The target is the lipoyl-binding domain of the dihydrolipoyllysine-residue succinyltransferase component of the bovine mitochondrial 2-oxoglutarate dehydrogenase complex.

Target sequence: VITVKTPAFAESVTEGDVRWEKAVGDTVAEDEVVCEIETDKTSVQVPSPANGVIEALLVPDGGKVEGGTPLFTLR

Starting nanobody, numbered sequentially along the chain: DVQLVESGGGLVQAGGSLRLSCAASGFTFSDYPMYWGRQAPGKGREWVSGISGNGDDTAYASSVKGRFTISRDNAKNTLYLQMNNLKPEDTALYYCAKRLSPRSPRGLYWGQGTQVTVSS

Predicted complex (target, then binder):
Amino acid sequence: VITVKTPAFAESVTEGDVRWEKAVGDTVAEDEVVCEIETDKTSVQVPSPANGVIEALLVPDGGKVEGGTPLFTLR
Amino acid sequence: DVQLVESGGGLVQAGGSLRLSCAASGFTFSDYPMYWGRQAPGKGREWVSGISGNGDDTAYASSVKGRFTISRDNAKNTLYLQMNNLKPEDTALYYCAKRLSPRSPRGLYWGQGTQVTVSS
């Protein structure tokens, strides 16, 4: 089981809101975008690090996260 | 019918602790990740913490990380939030929530909430 965490943001950005593109049970490929983190500057895409199936979404749509916050699990 | 019933709120002095409970019924509890959110007076609802269906994986908003612990007991269909070192800014109505369905990427069902008031 792989836990995917919020990527580090640019120096002036501290947090962003999660917008999910995939759901629990979806099969994803390596590098496929799973969610976006919308900041006040730009949108940060979060790709899957491997082929797998989405197991859990730990943050709901619209949840505020900072770099390092766990986002989803993959198996 | 889905029900989420929060309890355990109350009045506590800054630095104190409370443990919230959320009794769940009407769905297969262990199939769903669960969440806590809160709404302070005059503010929008914000996410506080999330936990995977089996309880092994958790996440926290930065404002509560290190002070709050989410947990669940799937045998009792109950979600918990242990809140330590409480601050006045933690004053809010606390809600538990689930996804509307496992396959929905958006949309949450929220309980009625339990009030937490932290005095200085």

All structures and outcomes here are computed predictions, and none has been confirmed by experiment.

## Step 1: Position 106

The binder's CDR3 residue Arg106 forms a salt bridge with target Asp61 and a hydrogen bond to the Trp20 backbone, but lies near the like-charged Arg19. What does Arg106→Gly do?

Result: A predicted loss. Glycine only grazes Asp61, and the lost bonds probably outweigh any relief from repulsion.

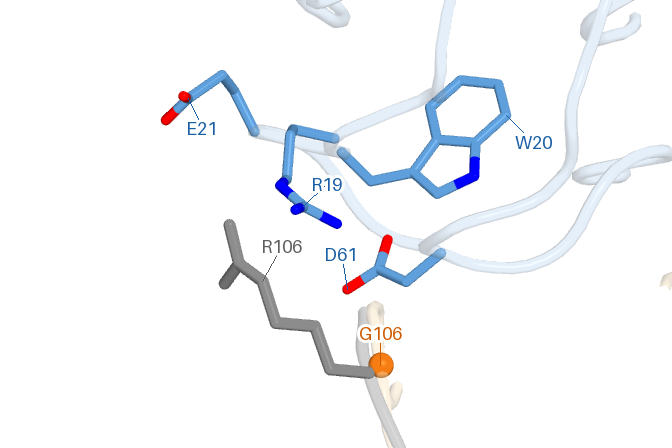
Arg106→Gly, with the old side chain gray, the new residue orange, and target Arg19, Trp20, Glu21 and Asp61 blue. In every panel, a dashed line is a polar contact in that particular model; only those that persist from model to model count as bonds in the text.

## Step 2: Position 33

Pro33, in the binder's CDR1, hardly reaches target Leu57. How does Pro33→Ala fare?

Result: It is superior by the score and becomes the template, the design that later mutations build on. Alanine touches Leu57 just as lightly, so the contacts do not explain the gain.

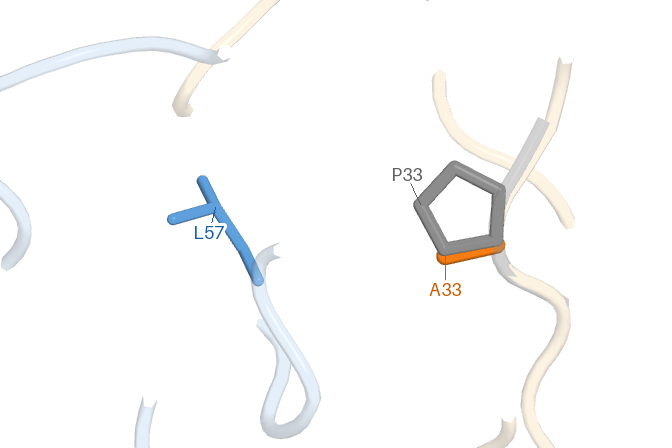
Pro33→Ala beside target Leu57.

## Step 3: Position 102

In CDR3, binder Pro102 brushes target Val24. What follows from Pro102→Leu?

Result: A predicted gain, which is carried forward. Leucine only skims target Ala23 and Val24, but binder Arg106 adds a salt bridge to Glu21. Removing proline may let the loop settle differently.

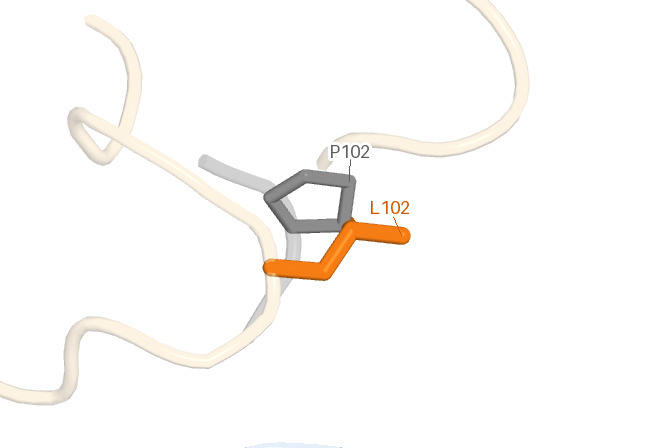
Close-up of Pro102→Leu.

## Step 4: Positions 105 and 108

The binder's CDR3 rests Pro105 on target Ala23 and Leu108 on Pro60. How does Pro105→Leu + Leu108→Trp compare with the template?

Result: The pair is inferior by the score and is dropped. Leu105 spreads over target Trp20, Glu21 and Ala23, and Trp108 stays on Pro60. New polar contacts appear elsewhere, but binder Trp47 loses Thr69 and Arg106 loses its Glu21 bridge. The added bulk may shift the fit.

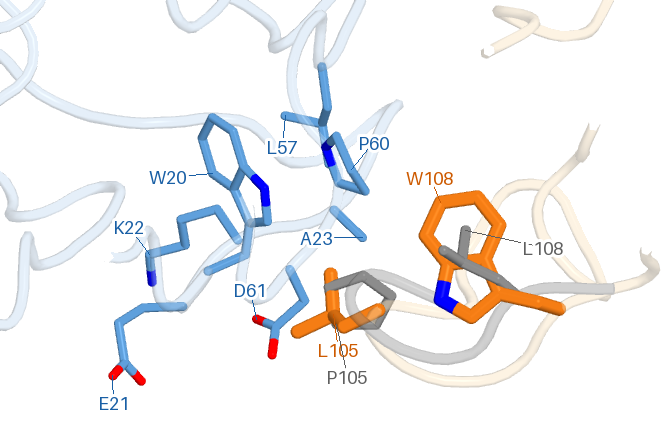
Pro105→Leu + Leu108→Trp near target Trp20, Glu21, Ala23 and Pro60.

## Step 5: Positions 59 and 99

Binder Ala59, in CDR2, sits against target Pro70, while Arg99, in CDR3, lies on Val24 and Leu57. What happens with Ala59→Trp + Arg99→Val?

Result: A large predicted loss, so the template stands. The binder can no longer be placed reliably. Tryptophan may be too big for the space by Pro70, though either mutation could be responsible.

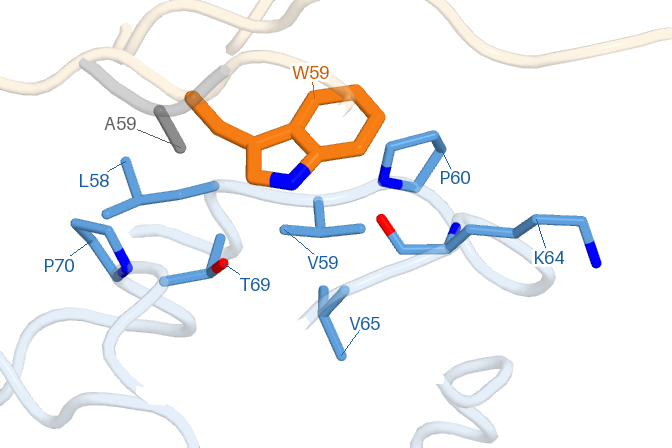
Ala59→Trp among target residues including Leu58, Thr69 and Pro70.

## Step 6: Positions 35 and 103

Binder Tyr35, in CDR1, hydrogen-bonds to the backbone of target Leu57 and covers Leu58, Val59 and Pro60. Arg103, in CDR3, grazes target Ala23. Where does Tyr35→Ile + Arg103→Asp lead?

Result: To a slight predicted gain and a new template. Ile35 keeps only Pro60, Asp103 brushes Ala23 and Val24, and binder Leu108 leaves Pro60. However, binder Arg99 now hydrogen-bonds to the Leu57 and Val59 backbones, and binder Asp57 to target Thr3. These bonds may compensate for the tyrosine.

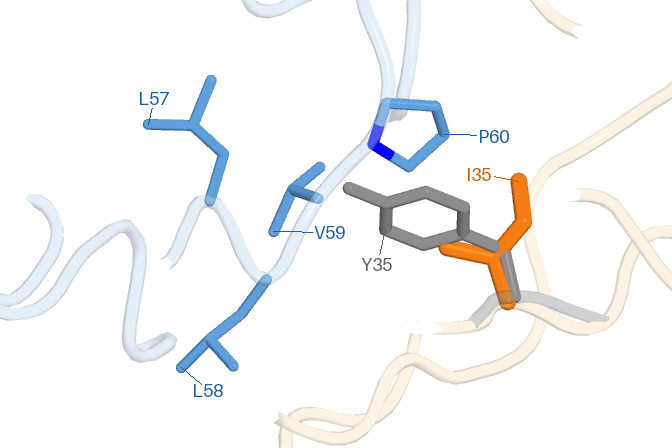
Tyr35→Ile beside target Leu57, Leu58, Val59 and Pro60.

## Step 7: Position 99

Binder Arg99 lies against target Leu57 while making those two backbone bonds. What is the effect of Arg99→Leu?

Result: It is far inferior by the score and is not kept. Leucine contacts target Val24, and binder Asp57 slips off Leu58 and Thr73. With isoleucine at 35, the design probably depends on arginine to bond to this stretch of target backbone.

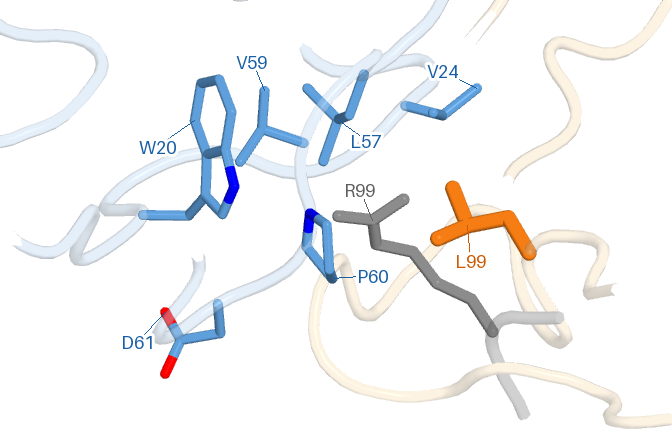
Arg99→Leu near target Val24, Leu57 and Val59.

## Step 8: An aromatic ring at 99

The template still has Arg99 bonded to target Leu57 and Val59. What about Arg99→Phe?

Result: Another large predicted loss leaves the template unchanged. The ring rests on Leu57 but cannot supply the hydrogen bonds that this template appears to need. New contacts elsewhere, including a salt bridge from binder Lys65 to target Glu66, do not make up the difference.

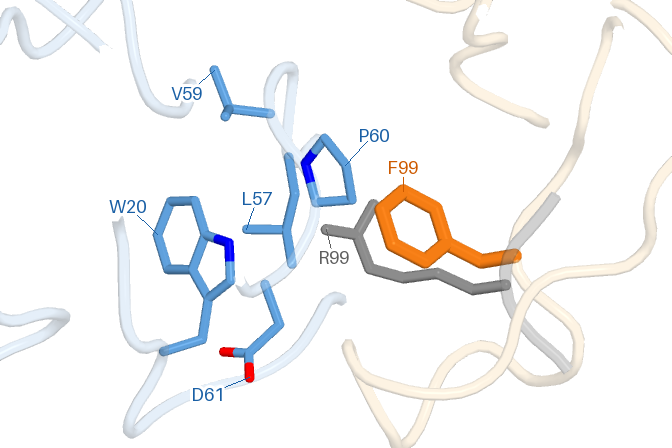
Arg99→Phe near target Leu57, Val59 and Pro60.

## Step 9: Positions 52 and 103

Binder Ser52, in CDR2, lightly touches target Ala56 and Leu58, as binder Asp103 does Ala23 and Val24. How does Ser52→Trp + Asp103→Phe turn out?

Result: Far inferior by the score, it is discarded. No dependable binding arrangement emerges. One or both rings may crowd the interface, but their effects cannot be separated.

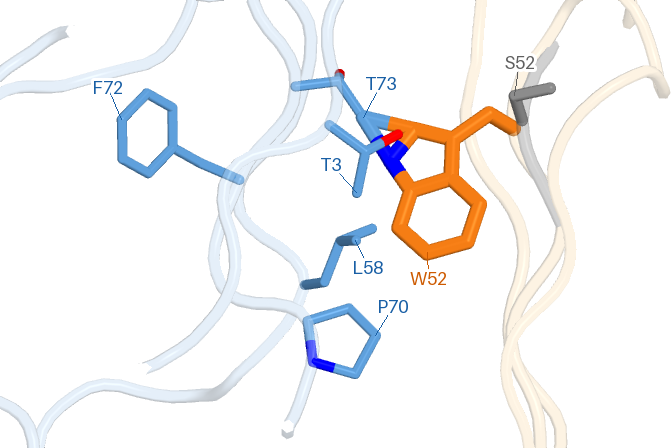
Ser52→Trp near target Thr3, Leu58, Phe72 and Thr73, with the old binder laid onto the new pose.

## Step 10: Position 58

Thr58, in the binder's CDR2, makes only glancing contact with target Leu58 and Pro70. What comes of Thr58→Ser?

Result: The prediction is essentially unchanged, and the template keeps threonine. Serine grazes the same residues, suggesting that the methyl group contributes little.

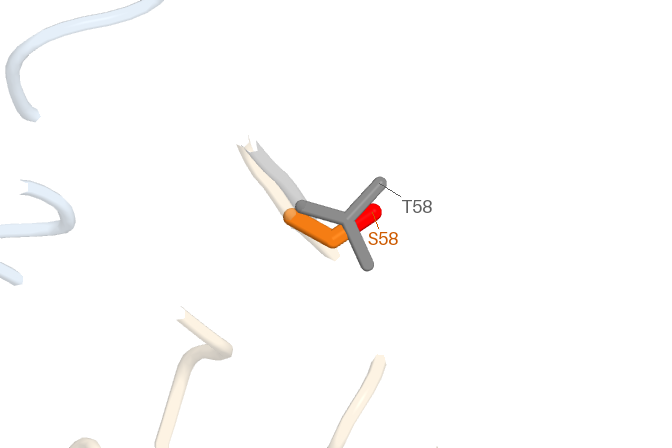
Close-up of Thr58→Ser.

## Step 11: Positions 35 and 99

Binder Ile35 contacts target Pro60, and Arg99 bonds to the Leu57 and Val59 backbones. What does Ile35→Tyr + Arg99→Leu bring?

Result: A predicted gain, and both mutations enter the template. Tyr35 recovers its Leu57 backbone bond and its contacts with Leu58, Val59 and Pro60, while Leu99 scarcely meets Val24. Binder Leu108 returns to Pro60, and Pro105 reaches Trp20.

Only Tyr35 distinguishes this design from that of step 7, so tyrosine is what makes Leu99 acceptable. The likely lesson is that the Leu57 backbone needs a hydrogen-bond partner, which either position can provide.

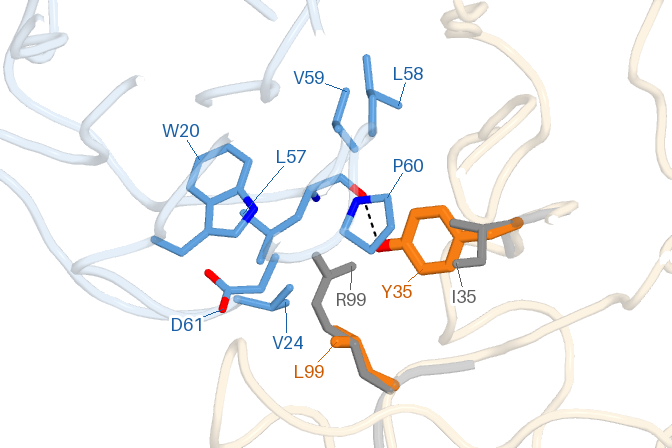
Ile35→Tyr + Arg99→Leu with target Val24 and Leu57 through Asp61.

## Step 12: Position 105

Binder Pro105 now nestles against target Trp20, Lys22 and Ala23. How does Pro105→Leu do alone?

Result: It is about level by the score, so proline stays. Leucine keeps those contacts and adds Glu21 to no clear benefit. This casts suspicion on Trp108 in step 4, although the template differed there.

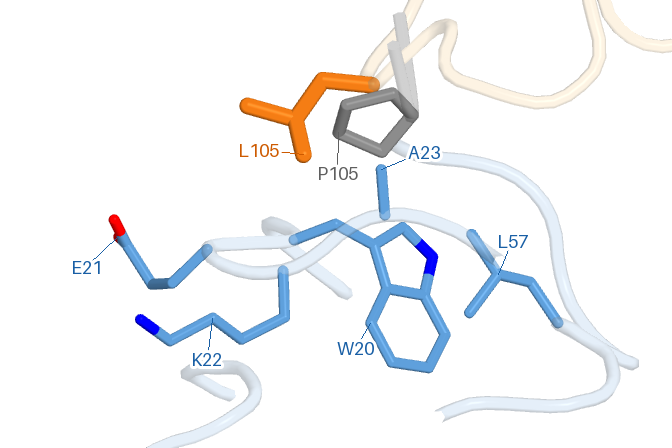
Pro105→Leu beside target Trp20, Glu21, Lys22 and Ala23.

## Step 13: Position 52

Binder Ser52 is just within reach of target Ala56 and Leu58. What does Ser52→Leu change?

Result: It brings a predicted loss and is set aside. Leucine presses against target Leu58 and Thr73, while binder Asp57 loses Thr73. The larger side chain may displace a useful neighbor.

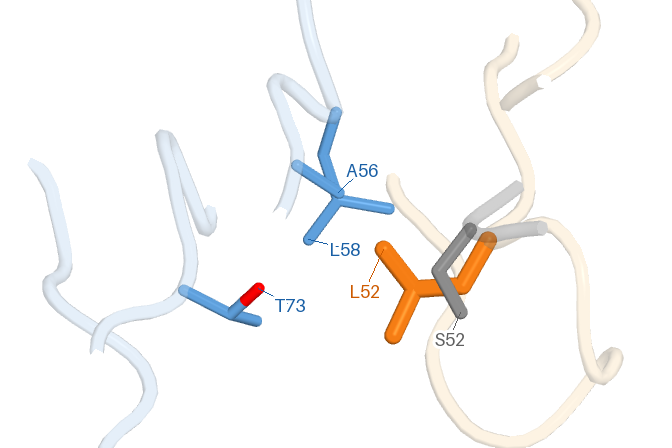
Ser52→Leu with target Ala56, Leu58 and Thr73.

## Step 14: Positions 105 and 106

Binder Pro105 lies on target Trp20, Lys22 and Ala23, and Arg106 bonds to Trp20 and Asp61, close to Arg19. How does Pro105→Arg + Arg106→Glu compare?

Result: The design is inferior by the score, and the template holds. Arg105 makes only faint contact and Glu106 has no stable partner, although nearby CDR3 residues gain bonds to the target backbone. Losing the Asp61 salt bridge plausibly contributes, as in step 1.

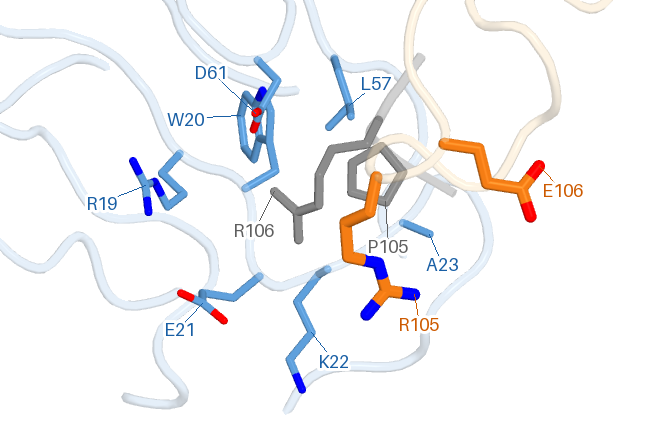
Pro105→Arg + Arg106→Glu near target Arg19, Trp20, Ala23 and Asp61.

## Step 15: Positions 54 and 58

In the binder's CDR2, Asn54 skims target Glu55, and Thr58 skims Leu58 and Pro70. What happens with Asn54→Ser + Thr58→Ser?

Result: No appreciable change is predicted, and neither mutation is kept. Ser54 has no consistent contact and Ser58 remains marginal, so both positions seem peripheral.

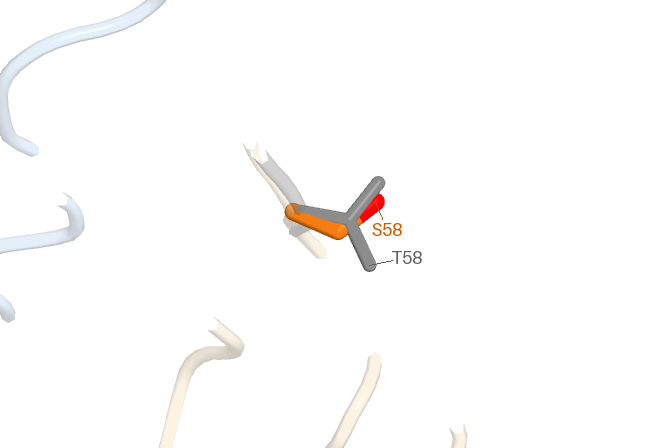
Close-up of Thr58→Ser, one of the two mutations.

## What the predictions favor

The best design comes from step 11 and is far superior to the start by the score, with a confidently modelled interface. It carries Pro33→Ala + Arg99→Leu + Pro102→Leu + Arg103→Asp.

Final sequence: DVQLVESGGGLVQAGGSLRLSCAASGFTFSDYAMYWGRQAPGKGREWVSGISGNGDDTAYASSVKGRFTISRDNAKNTLYLQMNNLKPEDTALYYCAKLLSLDSPRGLYWGQGTQVTVSS

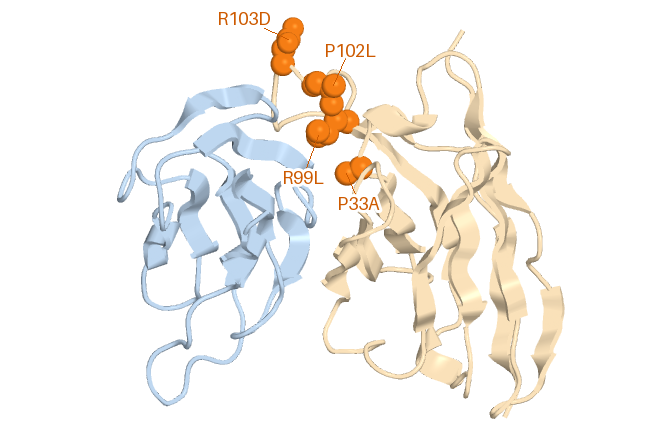
The final complex, with the target pale blue, the binder pale orange and side chains that differ from the start as orange spheres.

None of these mutated residues makes substantial target contact, so their benefit is probably indirect. The modelled interface centers on the target's Leu57 to Pro60 stretch, covered by the binder's aromatic Tyr35 and framework Trp47, together with Leu108. Alongside, binder Asp57 bonds to target Thr3 and contacts Leu58 and Thr73, Ala59 meets Pro70, and Ser62 meets Glu66.

The predictions favor a hydrogen-bond partner for the target's Leu57 backbone, supplied by binder Tyr35 or else Arg99. They also favor arginine at 106 to engage target Asp61 and Trp20, and accept nonpolar proline or leucine at 105. They argue against leaving both 35 and 99 unable to hydrogen-bond, and against enlarging Ser52. Tryptophan at 59 or 108 also looks risky, though each appears only in combination with another mutation.